# Shaping a minibinder for a bacterial polyketide cyclase

A tryptophan set in a loop marks this site on a bacterial polyketide cyclase. The same surface offers a patch of phenylalanines and a loop mixing charged and hydrophobic residues. The binder is a 90-residue miniprotein. Every structure here is predicted, and every verdict on binding is computed from those models rather than measured.

Target sequence: MTITTEKSKEIVLAFYERYNARDVEGAVSYLGETYMQHNPWVTDGPEGFRRFVTFLRDNFPDGRNEVKRVIAEHDIVCLHVHSRRVPGETGRAIMDVFRVDERGKIVEHWDVIQAIPDNIYPPVNDNGYF

Starting binder sequence: SNYTVYTLEELKKMSFQEIIQHMNAVAADPDSPDFEEQIKNAQRAALQKIRDKGGELNLDHLLSMFASYFNMDDFLKIKDLLKEVYKEFQ

Co-folded model of the target and the binder:
Amino acid sequence: MTITTEKSKEIVLAFYERYNARDVEGAVSYLGETYMQHNPWVTDGPEGFRRFVTFLRDNFPDGRNEVKRVIAEHDIVCLHVHSRRVPGETGRAIMDVFRVDERGKIVEHWDVIQAIPDNIYPPVNDNGYF
Amino acid sequence: SNYTVYTLEELKKMSFQEIIQHMNAVAADPDSPDFEEQIKNAQRAALQKIRDKGGELNLDHLLSMFASYFNMDDFLKIKDLLKEVYKEFQ
């Protein structure tokens, strides 16, 4: 049985809300036991993610990940995100990609991360990064 | 130790990226006898470069920046040392 695009999107957005709130166990509850991690700095499985969100909660409690765009197709959901770990920083542009299995559990994650550099290269347009 | 030991003056001659690479190598070997000295000297060199380029030294922003260059375990090993070095620049 295949998960629908709408259901997978709903699940990932609900998960991301818990993650943004630094609700560690709330966010972990959305993960499957396998949760394959493609970010090389975070280990596989719910425990790797638990350690990561706990680290963010403990060291950067005022951070937030603002979702700018959502794109989803079947079991794949991609979030375009402005991530700031501390207030006032320029932060990072992130593409967070998740796969949801037929049970509605998040079982795989990729990301692409771009630092938003303060004035290293003057922009040639006025549109910003988002 | 599994890294080259540099003097502070040698570290100051490195690029910012080279200083970060050195800190990563040192952080991977936390039981080495030169660990604290090498981390702090690399942090001194890095903060000096930031200040020399006109950057304001803000501790929260430095912690966020350094957390982006190290995995969680290595950041936690060097975080308190960065706070100590930051105070030297105040």

At the start, the binder's fourth helix rests Asp60, His61 and Ser64 against target Val86, and Ala67 against target Phe60. The following loop brings Asn71 to target Trp41. From the fifth helix, Met72, Phe75 and Leu76 gather around target Phe55, while Asp73 and Lys79 pair with target Arg51 and Asn59, respectively.

All mutations are in the binder. Each variant is made from, and compared with, the incumbent, meaning the best design so far.

## The fourth and fifth helices

What happens with Tyr69→Leu, Phe70→Met, Met72→His and Phe75→Tyr?

Predicted affinity falls sharply. His72 keeps methionine's contacts with target Phe52 and Phe55 and adds a hydrogen bond to target Arg85, while Tyr75 stays on Phe55. However, positions 69 and 70 lose their light touch on target Trp41, and binder Asp73 loses its salt bridge. A polar histidine may suit the aromatic patch poorly, though its effect is not isolated.

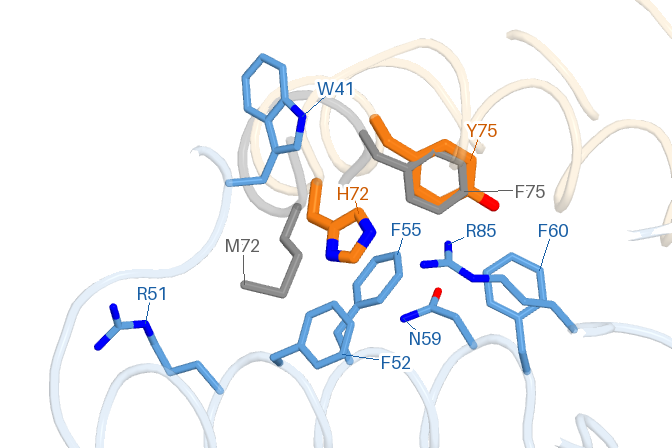
Met72→His and Phe75→Tyr, with old side chains gray, new ones orange, and target residues, including Phe52, Phe55 and Arg85, blue. Each close-up shows one of several predicted models, with close polar atoms joined by dashes; the discussion ignores those that don't recur across predictions.

How do His61→Ile, Leu63→Pro, Ser68→Gln and Asn71→Ser fare?

They bring a large predicted loss, and the binder can no longer be placed reliably. His61 had hydrogen-bonded to the backbone of target Pro87, which an isoleucine side chain cannot do. Leu63 only grazed target Phe60, but proline there could distort the fourth helix.

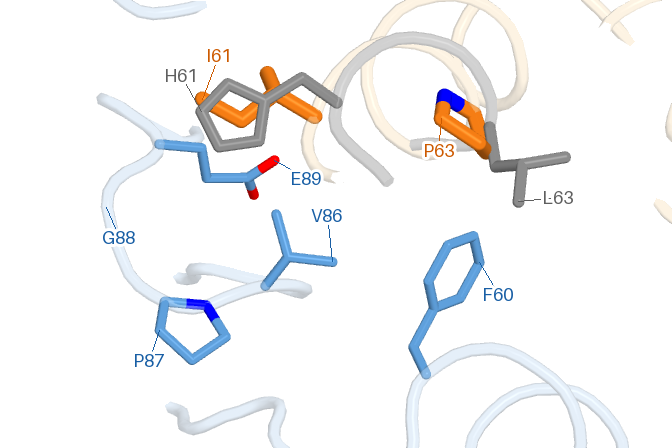
His61→Ile and Leu63→Pro beside target Phe60, Val86 and Pro87.

What follows from His61→Tyr, Asn71→Ser and Phe75→Tyr?

This set is predicted to boost binding and becomes the incumbent. Tyr61 gives up the hydrogen bond to target Pro87 but lies across Gly88 and Glu89 as well as Val86. Ser71 touches target Trp41 more lightly than asparagine did, Tyr75 remains on target Phe55, and binder Ser64 slips off Val86. Broader coverage of the loop by the larger ring plausibly explains the gain, although the mutations arrive together.

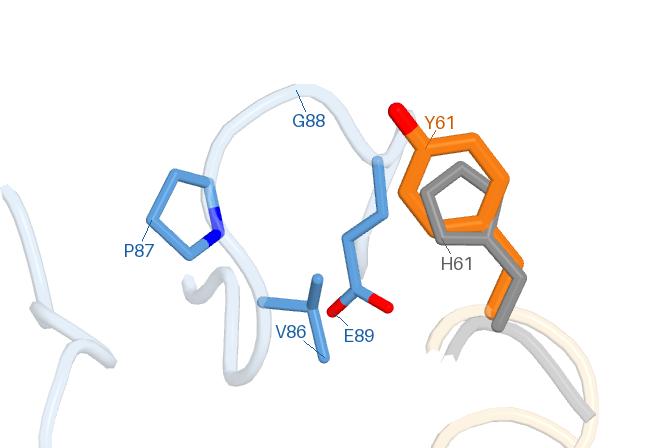
His61→Tyr with target Val86, Pro87, Gly88 and Glu89.

## Around the target's Trp41 and Phe52

Where do Gln17→Asp, Leu63→Gln, Tyr69→Met and Phe70→Gln lead?

They are expected to hurt badly, and no dependable complex emerges. Gln17, in the second helix, had no lasting target contact, Leu63 only skimmed target Phe60, and the aromatic pair brushed target Trp41. Such faint contacts explain little. Replacing hydrophobic side chains with glutamine may instead unsettle the binder's own packing.

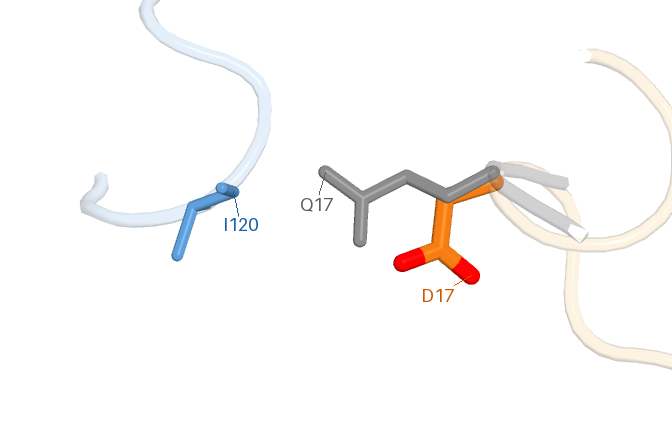
Gln17→Asp overlaid on the incumbent's pose, with target Ile120.

What is the effect of Ala67→Ile, Tyr69→Met, Phe70→Trp and Tyr75→Thr?

The predicted loss is large, and the binding position becomes uncertain. Ala67 sat against target Phe60, where isoleucine may be too bulky, and threonine lacks the reach of the ring that met target Phe55. Positions 69 and 70 had only marginal contact with target Trp41 to lose.

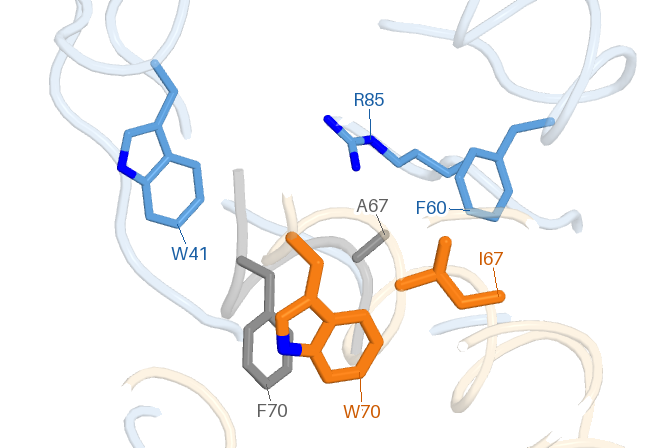
Phe70→Trp and Ala67→Ile overlaid on the incumbent's pose, with target Trp41, Phe60 and Arg85.

How does the design respond to Gln17→Arg, Ser71→Pro and Met72→Asn?

Modelled affinity drops steeply. Pro71 sits more fully on target Trp41 than serine did, and position 17 still has no steady partner. Asn72 keeps target Phe55 but loses Phe52, and binder Asp73 parts from target Arg51. A polar amide is probably a poor substitute for methionine against these rings.

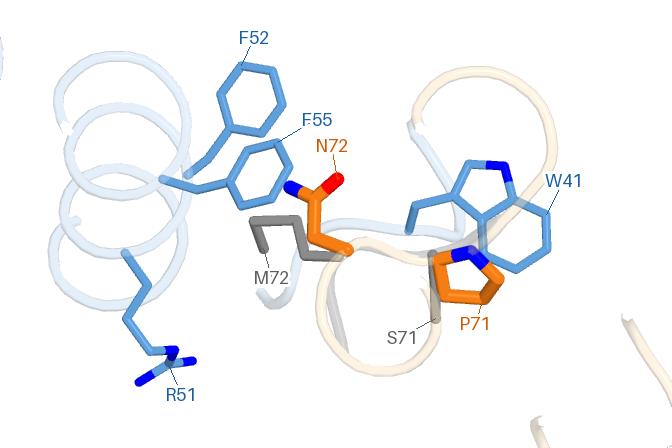
Met72→Asn and Ser71→Pro near target Trp41, Arg51, Phe52 and Phe55.

What comes of Tyr69→Gln, Phe70→Tyr, Met72→Leu and Leu76→Asn?

They are predicted to be very harmful, and the binder docks differently. Positions 69 and 70 move from the edge of target Trp41 to that of Ala115. Leu72 leaves the phenylalanines to graze target Ile120, and Asn76 has no stable contact. Losing leucine's hydrophobic surface against target Phe55 may help dislodge the fifth helix.

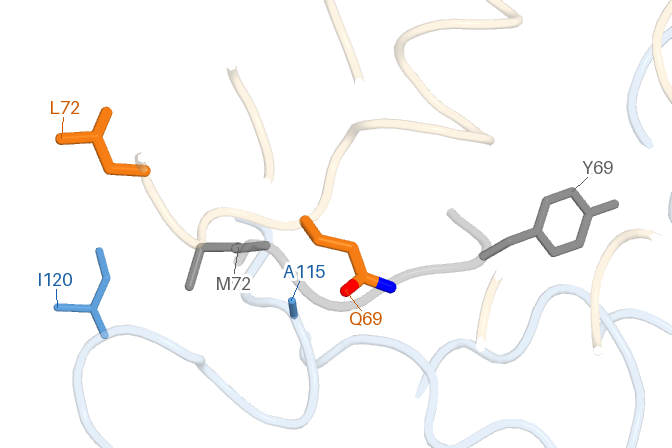
Tyr69→Gln and Met72→Leu with target Ala115 and Ile120, the earlier binder overlaid on the variant's pose.

## The polar contacts and the phenylalanine patch

What do Asp60→Ala, Leu63→Ile, Ser64→Glu and Asp73→Gly do?

They are predicted to diminish binding greatly, leaving no trustworthy pose. Asp60 had leaned on target Val86, with Leu63 at the fringe of Phe60. Ser64 hydrogen-bonded to target Glu89, so glutamate there could bring like charges together. Gly73 cannot keep the salt bridge to target Arg51 and may loosen the helix.

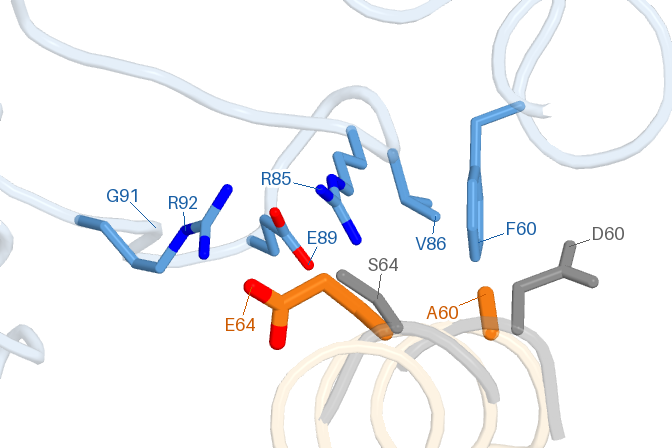
Ser64→Glu and Asp60→Ala overlaid on the incumbent's pose, with target Val86, Glu89 and Arg92.

How does a variant with Lys13→Asn, Asn58→Lys, Tyr69→Glu and Met72→Pro compare?

It is predicted to be harmless but no improvement, so the incumbent stays. Pro72 retains target Phe52 and Phe55, and proline is often comfortable at the start of a helix. Glu69 still brushes target Trp41, while positions 13 and 58 remain unengaged. New contacts from binder Phe16 to target Ile120 and from binder Ser68 to target Arg92 may offset the loss of Asp73's salt bridge.

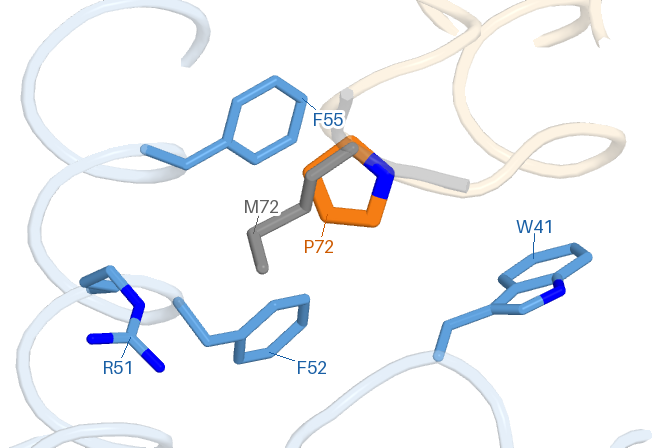
Met72→Pro beside target Trp41, Arg51, Phe52 and Phe55.

What about Tyr61→Leu, Met72→Tyr and Leu76→Asn?

Computed affinity falls far, and the model settles on no reliable arrangement. Leucine probably cannot cover the target's Val86 loop as the flat ring of Tyr61 did. Tyr72 may crowd target Phe52 and Phe55, where flexible methionine fitted, and Asn76 replaces another hydrophobic partner of Phe55 with a polar one.

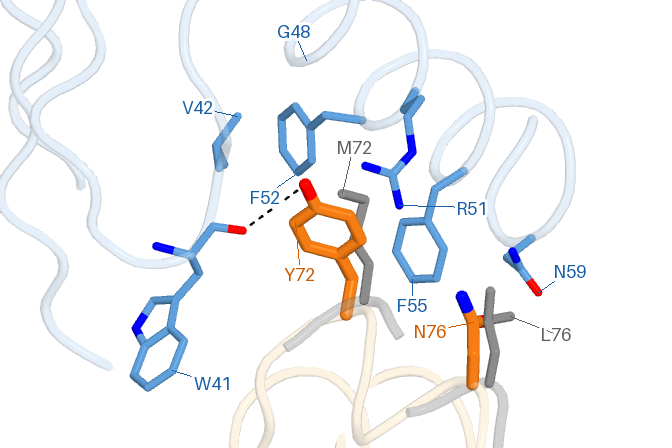
Met72→Tyr and Leu76→Asn with target Phe52, Phe55 and Asn59.

How do Tyr75→Leu, Leu76→Met and Lys79→Tyr, all on the fifth helix, turn out?

The result is a heavy predicted loss, with the binder's placement in doubt. Tyr75 and Leu76 had both rested on target Phe55, and Lys79 had hydrogen-bonded to target Asn59. The replacements offer ample nonpolar surface, which suggests that shape, or the lysine's polar contact, matters beyond hydrophobicity alone.

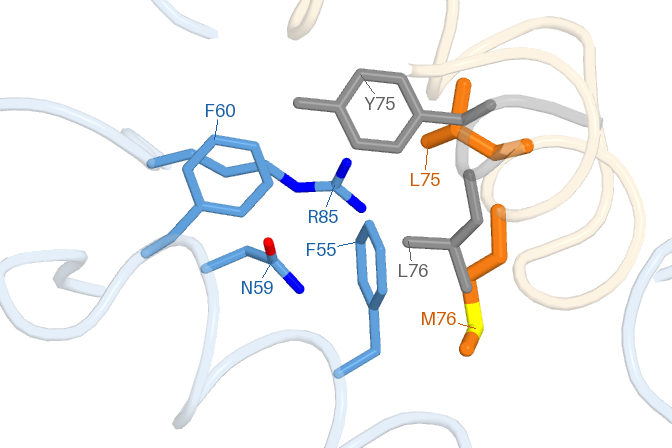
Tyr75→Leu and Leu76→Met near target Phe55, Asn59 and Phe60.

What results from Asp60→Lys, Ala67→Glu and Tyr75→Trp?

This combination is expected to hurt severely and yields no convincing complex. Lys60 reverses the charge next to target Val86, Glu67 puts a carboxylate where a methyl group met target Phe60, and Trp75 enlarges the ring that lay on target Phe55. Any of these could be responsible.

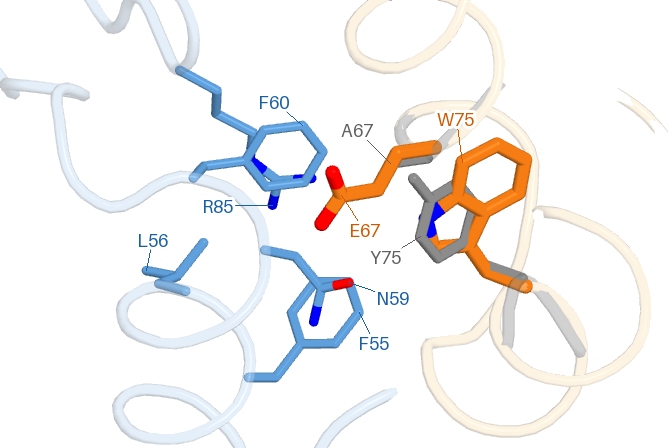
Ala67→Glu and Tyr75→Trp overlaid on the incumbent's pose, with target Phe55, Asn59 and Phe60.

Where do Asp60→Ala, Leu63→Glu, Tyr69→Ser and Leu76→Ile leave the design?

Predicted affinity is much lower, although the contacts hardly show why. Ala60 still meets target Val86, Glu63 still grazes target Phe60, and Ile76 stays on target Phe55. Only position 69's faint contact with target Trp41 disappears. The cost may lie within the binder's fold.

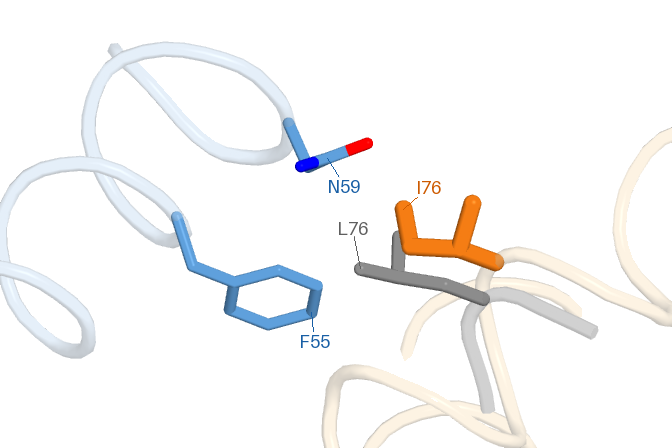
Leu76→Ile beside target Phe55 and Asn59.

## The target's arginines and neighboring rings

What happens when Ala67→Val, Ser68→Glu and Phe70→Met are combined?

Predicted binding is essentially unchanged, and the mutations are not kept. Val67 extends from target Phe60 to Phe55 and Arg85. Where serine made only glancing contacts, Glu68 forms salt bridges with target Arg85 and Arg92, meets Ile113, and makes a backbone hydrogen bond to Trp41. Met70 still skims Trp41. Binder Ser64 also gains hydrogen bonding to Arg85, and binder Lys53 reaches target Ile120. The cost of stripping water from charged groups may cancel these additions.

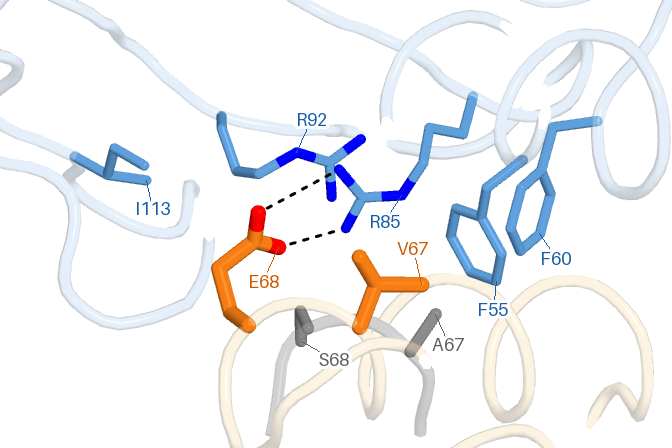
Ser68→Glu and Ala67→Val with target Phe60, Arg85, Arg92 and Ile113.

How do Leu63→Gln, Phe70→His and Met72→Val perform?

They are predicted to diminish binding substantially. Val72 keeps target Phe52 and Phe55, His70 remains at the edge of target Trp41, and Gln63 engages target Phe60 more than leucine did. These contacts do not explain the loss, which again hints at a structural role for Leu63.

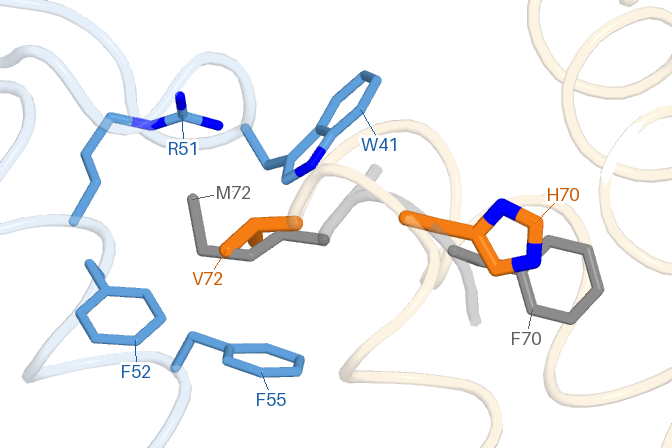
Met72→Val and Phe70→His near target Trp41, Phe52 and Phe55.

What is the outcome of Leu63→Phe, Ser64→Ala, Tyr75→Thr and Leu76→Phe?

A large predicted loss follows, with no secure docking position. Ala64 lacks the hydroxyl that bonded to target Glu89. Shrinking position 75 while enlarging 76 probably spoils the fit around target Phe55, and Phe63 adds bulk where leucine scarcely reached target Phe60.

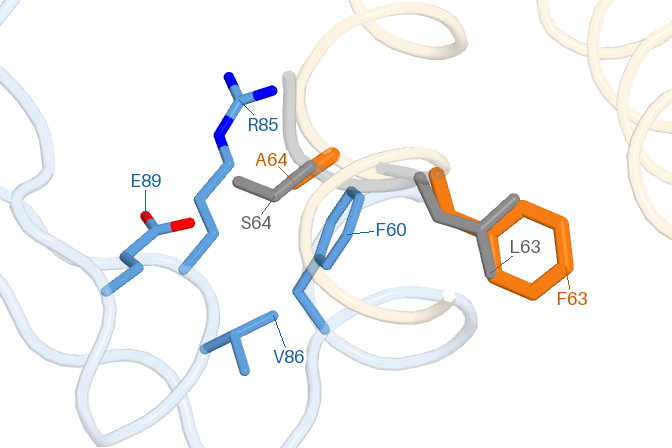
Ser64→Ala and Leu63→Phe overlaid on the incumbent's pose, with target Phe60, Val86 and Glu89.

What do Tyr69→Glu, Phe70→Met, Met72→Pro and Asp74→Arg produce?

Predicted affinity rises, making this variant the incumbent. Pro72 holds target Phe55 but lets go of Phe52. Glu69 and Met70 brush target Trp41 as their predecessors did, and Arg74 now does too, where aspartate had no steady contact. Binder Asn24 also settles against Trp41, and binder Ser68 against target Arg92. Glu69 and Pro72 appeared earlier in a neutral variant, and Met70 in another, so the gain may come from Arg74 or from the combination.

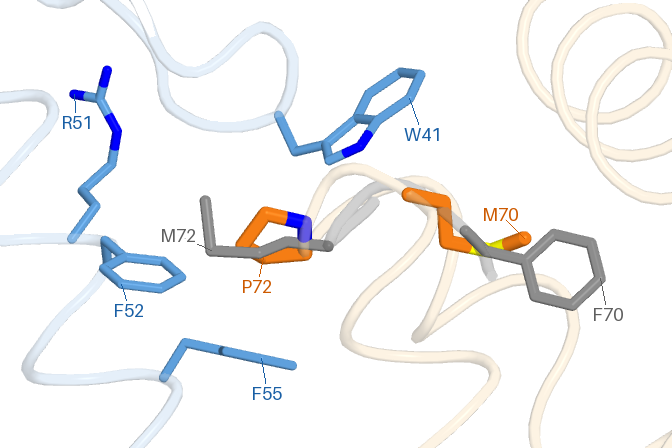
Met72→Pro and Phe70→Met with target Trp41, Arg51, Phe52 and Phe55.

## The whole interface

That last variant is the best overall and is predicted to bind far better than the start. It carries His61→Tyr, Tyr69→Glu, Phe70→Met, Asn71→Ser, Met72→Pro, Asp74→Arg and Phe75→Tyr.

Final binder sequence: SNYTVYTLEELKKMSFQEIIQHMNAVAADPDSPDFEEQIKNAQRAALQKIRDKGGELNLDYLLSMFASEMSPDRYLKIKDLLKEVYKEFQ

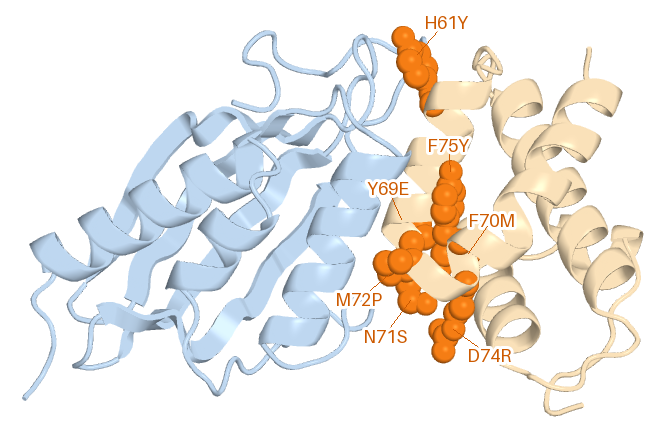
The final complex, with the target pale blue, the binder pale orange, and side chains that differ from the start as orange spheres.

Because mutations always come in groups, preferences at single positions are inferences. On the binder's fourth helix, the predictions favor an aromatic Tyr61 across target Val86, Gly88 and Glu89, with Asp60 alongside. They also favor a small, polar Ser64, which in the final model hydrogen-bonds to target Glu89 and Arg92, and a small nonpolar residue at 67, alanine or valine, against target Phe60.

On the fifth helix, they favor surrounding target Phe55 with proline or methionine at 72, tyrosine at 75 and leucine at 76, while Lys79 hydrogen-bonds to target Asn59. Binder Asn24 and Ser71 cover target Trp41, and positions 69 and 70 need not be aromatic.

The predictions argue against glutamate at 64 or 67 and against short polar side chains facing Phe55. Every variant replacing Leu63 or Leu76 suffers a large predicted loss, even though Leu63 hardly meets the target, and extra salt bridges are no guarantee of a predicted gain.